The target is a carbohydrate kinase PfkB domain-containing protein from Phytophthora, possibly just one domain of it. Its site combines a helical face, several strands and adjoining loops.

Target sequence: MTQTRRHILVVGSVGAYIVVEVDRMPARGETLSASKSDTGNVYPGGKGDNQAATIAKLIGADHPTLTTKMACQFGNDNHGNMIKETLQSVGVDTSLSSQAKCSSGLAVVFVYPDGDNSIVIVSGANSA

Starting 64-residue minibinder: GLSPRERKIQEKIDAAAIEYLKIAEEAELPVTLDEIKEVLAEQIKSGLINWPELGPEGVKVGPD

The two are predicted to dock like this:
Amino acid sequence: MTQTRRHILVVGSVGAYIVVEVDRMPARGETLSASKSDTGNVYPGGKGDNQAATIAKLIGADHPTLTTKMACQFGNDNHGNMIKETLQSVGVDTSLSSQAKCSSGLAVVFVYPDGDNSIVIVSGANSA
Amino acid sequence: GLSPRERKIQEKIDAAAIEYLKIAEEAELPVTLDEIKEVLAEQIKSGLINWPELGPEGVKVGPD
């Protein structure tokens, strides 16, 4: 039995996220150590990335007729390549996306012990 | 019990899962709220998604 193919299209942002766990933000001129030695990893992120990856996992790789498609601009750098490959690895179709002429967006996220955060964003390709 | 950090993350997972349930219903995916929460938690743990997108805070750095 043949069924009509469908997709869920995610239009949104992607970026590289550096997550650092801290007890507090440093004051101007201050040098602080992170609260954990294994923090500072780089992750794919952005609302579009999170949505596309999550929807792809909910659909599953073997769904006969439904796929996830992503429309975004990947940065022209190693971060952009990593994010694209990660989305593809979970089954996201990136054929509607393009490569920007500039670098990927970057977010540096400081996570406090209570789970709140502070974020510094470099928009990069997301603003293109 | 959960640490304060784990509690905050779980609250964000719970809120986001409601939004994904609506998408799943529209797409006719037979997933439950609990299954969606498990997917979100596992993806955060594995680094496939990150929870900091649950609220941007901070200042843009660099040219606009």

All structures and binding effects here are a model's predictions, plausible but unmeasured. Each round edits the incumbent, the best binder so far.

Round 1 makes R5Q, A27H and G47V. Binder R5 forms a salt bridge with target E21 and touches V111, P113 and G115; A27 meets target R6 and I8, and G47 grazes target Y43 and P44. The set is predicted to be damaging. Q5 keeps only target G115, and the whole pose shifts, which may matter more than any single contact.

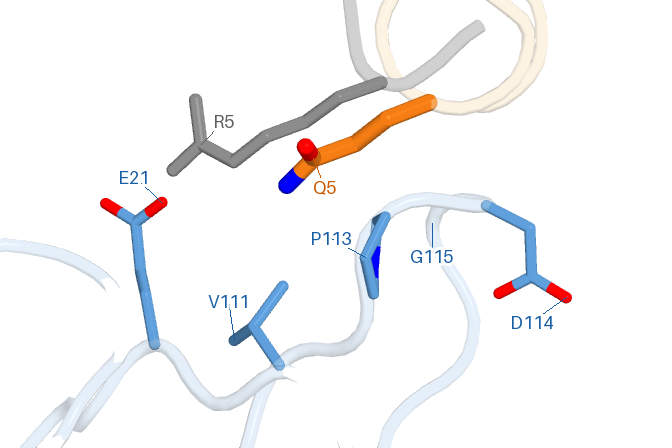
R5Q near target E21, V111 and G115, with the old side chain gray, the new one orange and target residues blue. In every panel, a dashed line is a polar contact in that particular model; only those that persist from model to model count as bonds in the text.

Round 2 brings L40I, I49V and E53N. The original residues touch target T54, N50 and Y17/K47, respectively. These edits are predicted to be tolerated, without gain, so the incumbent stays. I40 loosens against target T54, but V49 keeps its packing and N53 still hydrogen-bonds to target Y17. Preserving similar chemistry probably limits the effect.

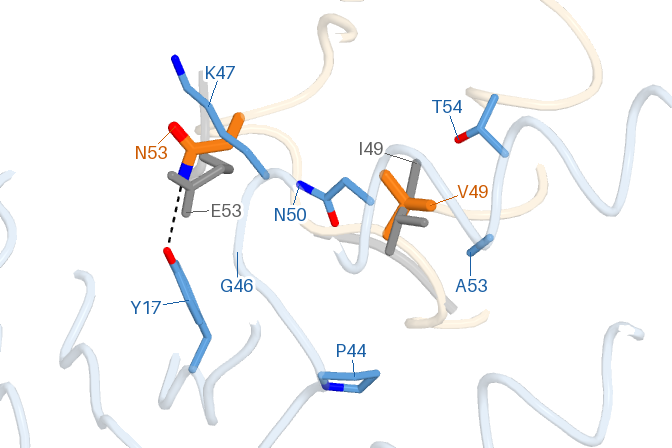
E53N and I49V beside target Y17, K47 and N50.

Round 3 pairs V39Q, on a helix against target K57 and L58, with G58L, at a loop residue lacking steady contact. The predicted effect is neutral, and neither is kept. Q39 retains both partners, while L58 on the binder adds packing and a backbone hydrogen bond to target V11, to no evident benefit.

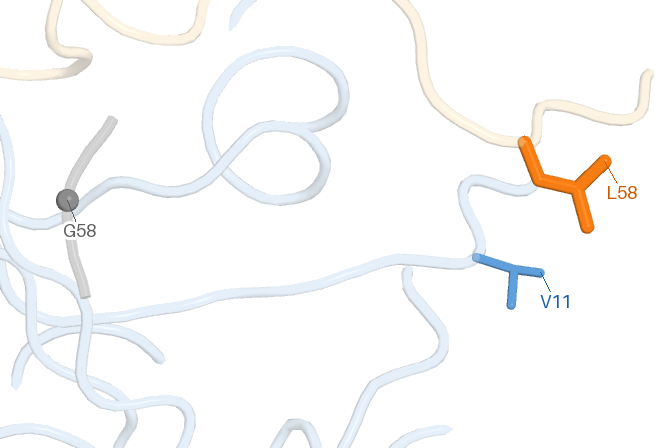
G58L near target V11, with the old binder laid onto the new pose.

Round 4 tries V39F and L48I, the latter replacing a loop leucine resting on target V90. Modelling marks the pair as damaging. F39 loses target K57 and I48 loses target V90, suggesting that shape matters here as well as hydrophobicity.

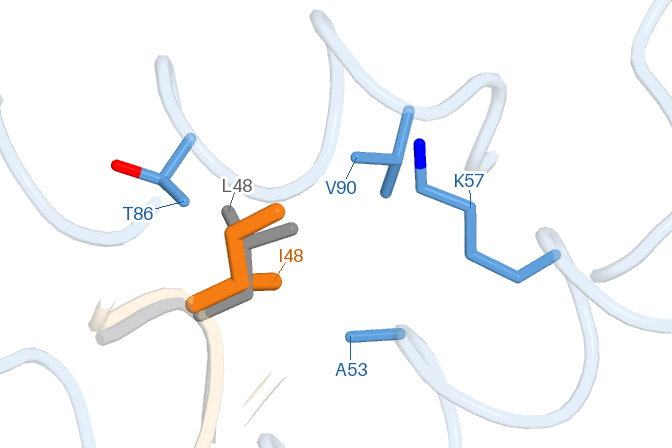
L48I near target A53, K57, T86 and V90.

Round 5 replaces two loop prolines through P52Q and P56L. The first skims target V109 and N117; the second has no steady partner. The change is predicted to be advantageous, and both edits enter the incumbent. Q52 packs on target V109, L56 packs on target Q51, and binder N50 trades a hydrogen bond to target P44 for bonds to target G46 and N50. Longer side chains and a freer backbone may help the loop settle.

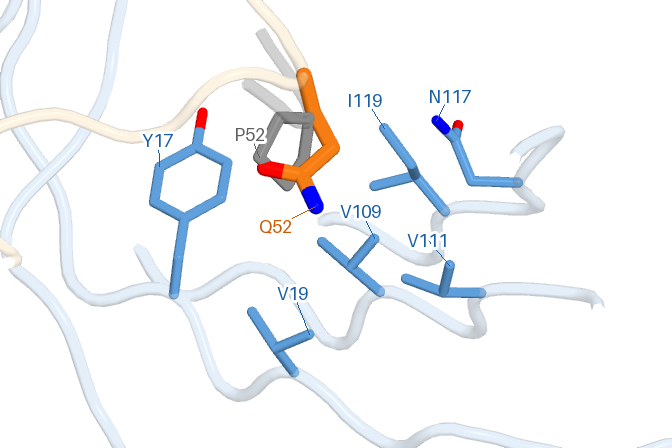
P52Q among target V109, N117 and I119.

Round 6 introduces E53L and E57Y. Binder E53 hydrogen-bonds to target Y17, and E57 now forms a salt bridge with target K47. The prediction is strongly damaging. L53 still packs on target Y17, but both side-chain interactions vanish. This patch probably needs polar partners, though the cost cannot be divided between the edits.

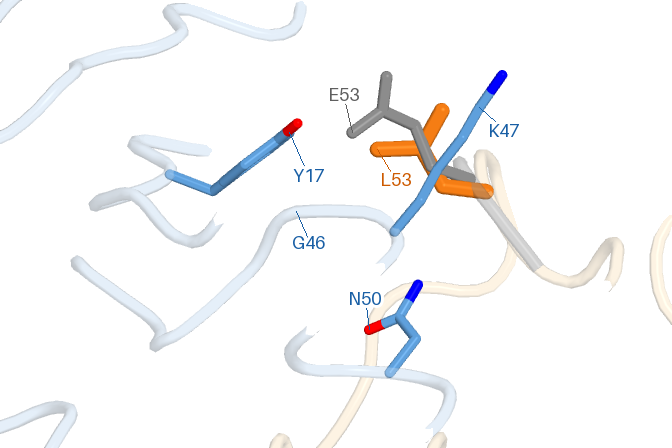
E53L beside target Y17 and K47.

Round 7 combines the helix edits K8R and Q43H. Binder K8 lies on target G115, while Q43 packs on target A53 and K57 and hydrogen-bonds to T54. Together they are predicted to be damaging. R8 finds no steady contact despite keeping the charge, and H43 loses the hydrogen bond; either could contribute.

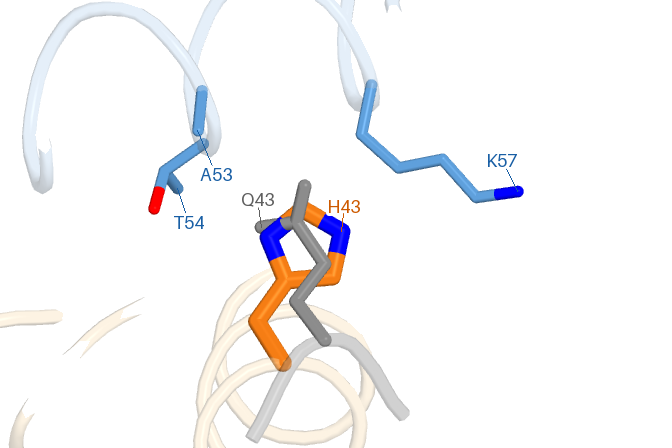
Q43H facing target A53, T54 and K57.

Round 8 applies Y20Q and V31W. On the first helix, Y20 covers target Q51, T54 and I55, whereas loop residue V31 only brushes target L58. Predicted binding suffers heavy damage. Q20 hardly reaches the surface, and W31 takes over target L58 and I59 from binder L29. Likely a broad aromatic contact is lost while the tryptophan merely displaces existing packing.

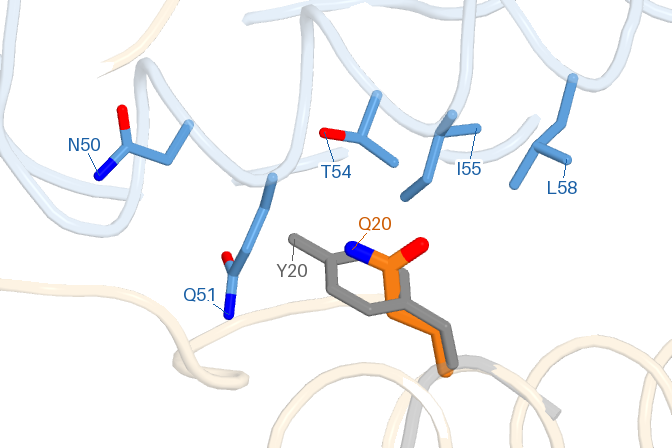
Y20Q opposite target Q51, T54 and I55.

Round 9 makes R5V, K60E and G62V. Binder R5 pairs with target E21 but also sits near the like charge of target K36. K60 and G62, in the binder's strand, form backbone hydrogen bonds with target L9 and H7. The trio is predicted to be advantageous and is carried forward. V5 keeps target G115, both strand bonds persist, V62 packs on target H7, and binder D64 gains a bond to that histidine's backbone. Valine's preference for strands and relief of repulsion may help, but no edit is isolated.

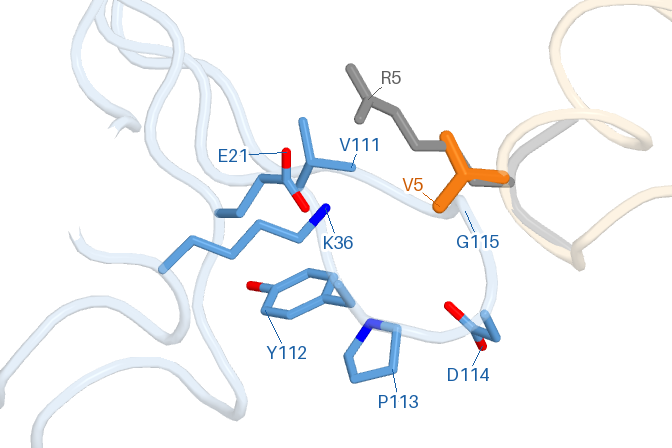
R5V near target E21, K36 and G115.

Round 10 tests L40Q, N50H and V59Y. Binder L40 touches target T54, N50 hydrogen-bonds to target G46 and N50, and V59 packs on target Q51 and I55. This combination is predicted to be damaging. Q40 holds its contact, H50 loses the G46 bond and its side-chain bond to target N50, and Y59 moves to target I8. Binder W51 and Q52 also lose packing, so the larger rings may unsettle the loop.

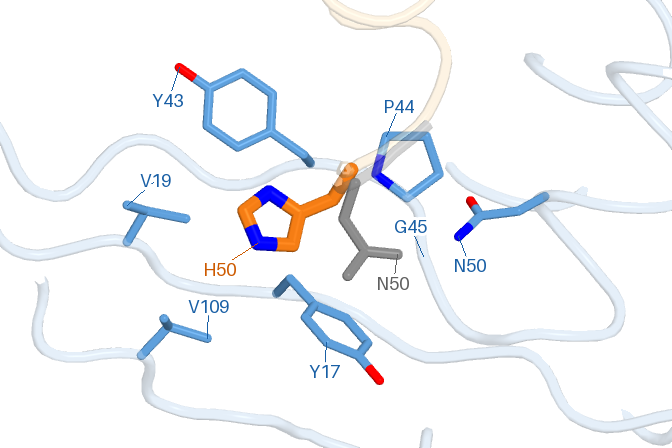
N50H among target Y17, P44, G45 and N50.

Round 11 involves L48N, E53W and D64Y. Binder L48 now only grazes the surface around target V90, E53 bonds to target Y17, and terminal D64 engages target R5, R6 and H7. The computed result is severely damaging. N48 reaches target T86 and W53 reaches target I119, but the Y17 bond disappears and Y64 retains only target R6. Added packing apparently cannot replace these polar contacts.

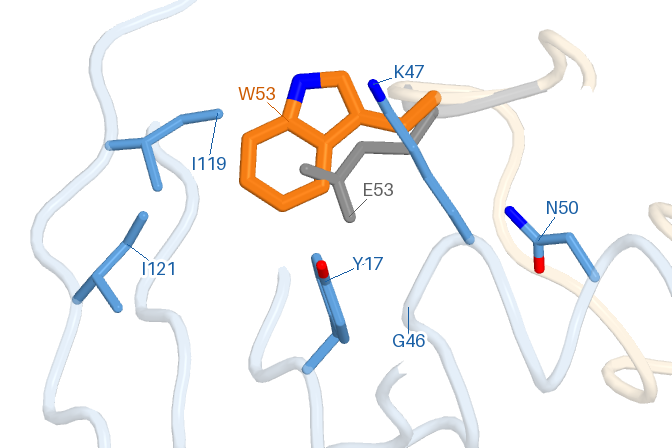
W53, from E53W, against target Y17, K47 and I119.

Round 12 trims two of those positions with E53A and D64G, removing side chains that meet target Y17 and target R5, R6 and H7. The pair is predicted to be damaging. Only backbone bonds to target N50 and R5 remain. With no bulk added, the result suggests that at least one original side chain is useful in itself.

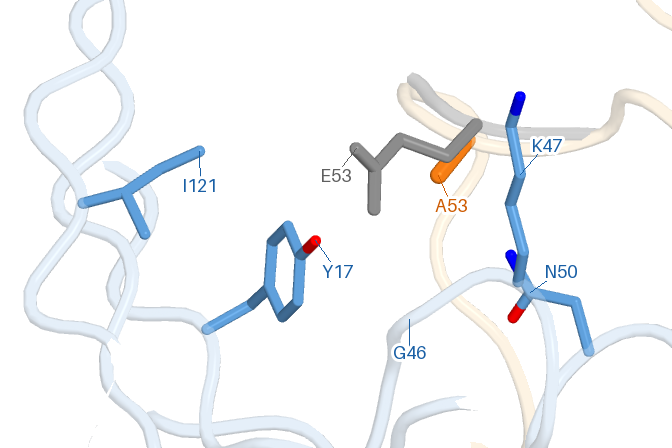
E53A near target Y17 and N50.

Round 13 makes K8D and E60A. Binder K8 packs on target G115 and forms a salt bridge with D116; E60 pairs by backbone with target L9. The edits come out as damaging in the prediction. A60 keeps its bond, whereas D8 loses the bridge and puts negative charge near an acidic loop, making it the likelier cause.

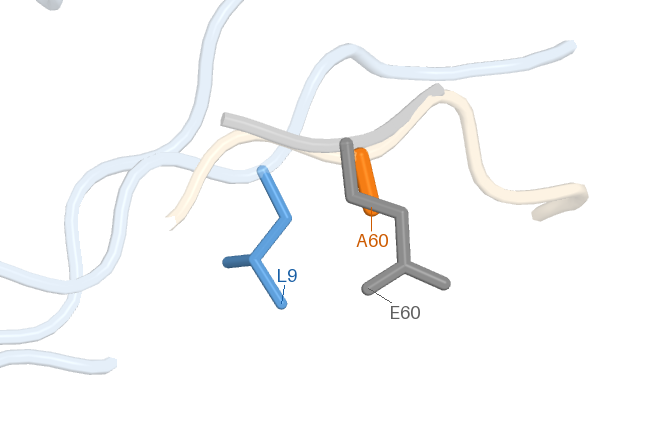
E60A beside target L9.

Round 14 couples L40T, facing target T54, with V62L, facing target H7. Both together are predicted to be tolerated, and the incumbent is unchanged. T40 largely withdraws, while L62 keeps the strand bond and also reaches target L9. The changes may offset each other or simply matter little.

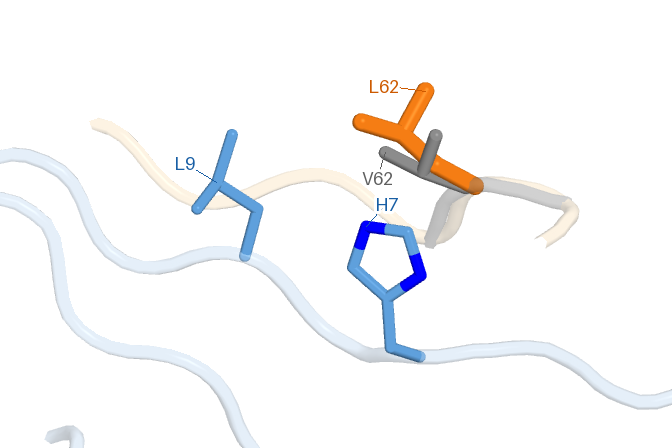
V62L alongside target H7 and L9.

Round 15 brings A27G, N50E and E57R. Binder A27 bonds by backbone to target R6, N50 bonds to target G46 and N50, and E57 pairs with target K47. The predicted effect is damaging. G27 loses its bond, E50 exchanges its side-chain bonds for packing on target V19 and Y43, and R57 is nearly detached. Replacing the lysine's acidic partner with a positive charge plausibly contributes.

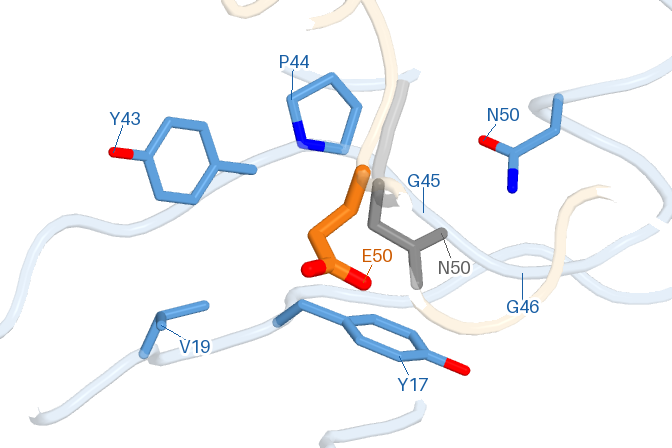
N50E among target Y17, V19, Y43 and P44.

Round 16 tries E28Q, Q43Y and L54Q. Binder E28 and L54 lightly touch target R6 and N50, respectively, and Q43 hydrogen-bonds to target T54. Predicted binding is essentially unchanged, so none is adopted. Q28 and Q54 remain peripheral. Y43 on the binder packs on target A53, T54 and K57 without the hydrogen bond, which therefore seems replaceable.

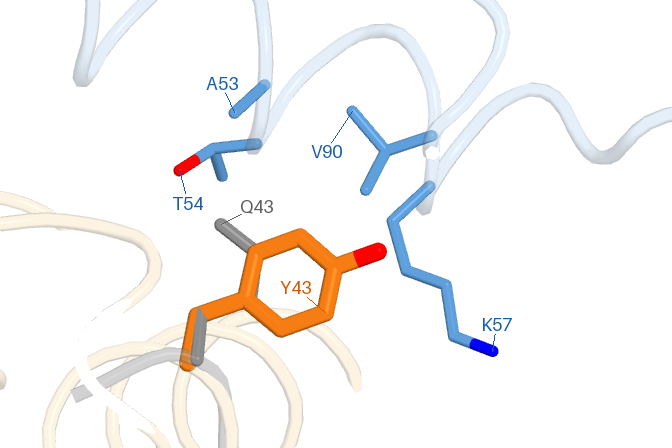
Q43Y against target A53, T54 and K57.

Round 17 makes L48V and L54F, at loop leucines that skim target T86/V90 and N50, respectively. The pair is predicted to be damaging. Both new residues pack more closely, yet binder N50 loses target G45 and G46, and V59 loses target I55. Local gains may come at the expense of the loop's overall fit.

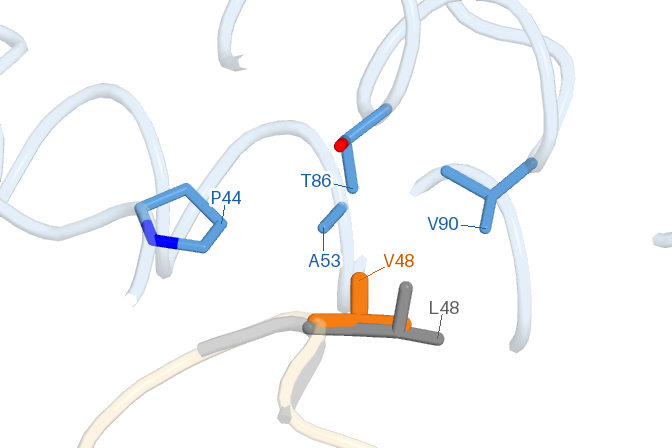
L48V near target T86 and V90.

The overall best is the round 9 design, carrying R5V, P52Q, P56L, K60E and G62V. It is predicted to bind far better than the start, with a confidently modelled interface.

Final sequence: GLSPVERKIQEKIDAAAIEYLKIAEEAELPVTLDEIKEVLAEQIKSGLINWQELGLEGVEVVPD

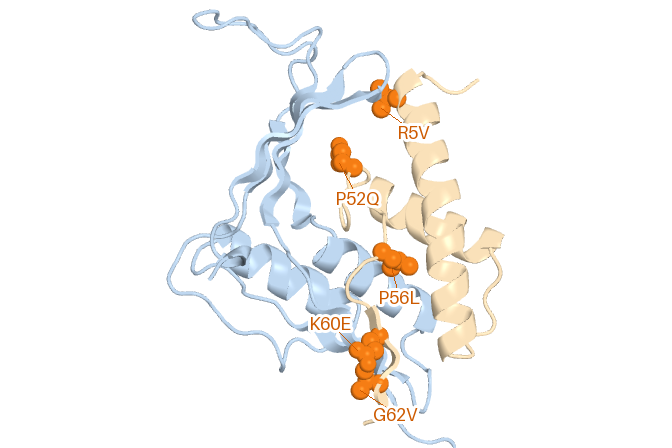
The final complex, with the target pale blue, the binder pale orange and side chains that differ from the start as orange spheres.

The predictions favor a binder that combines helical packing, a polar loop and strand pairing, although grouped edits leave individual contributions uncertain. On the target's helical face, Q51, T54, I55, L58 and I59 suit an aromatic at binder position 20 and aliphatic residues at 29 and 36. Position 43 accepts glutamine or tyrosine.

In the binder's loop, the predictions favor asparagine at 50, a hydrogen-bonding partner for target Y17 at 53, and an acid at 57 for target K47, with glutamine and leucine replacing the prolines at 52 and 56. The binder's tail should pair with target V11, L9 and H7, carrying valine or leucine at 62 and aspartate at 64. Lysine at 8 complements target D116, while position 5 needs no charge.

Avoid nonpolar replacements at 53, charge reversals at 8 or 57, and added packing around 31, 48, 54 or 59 that displaces neighbouring contacts.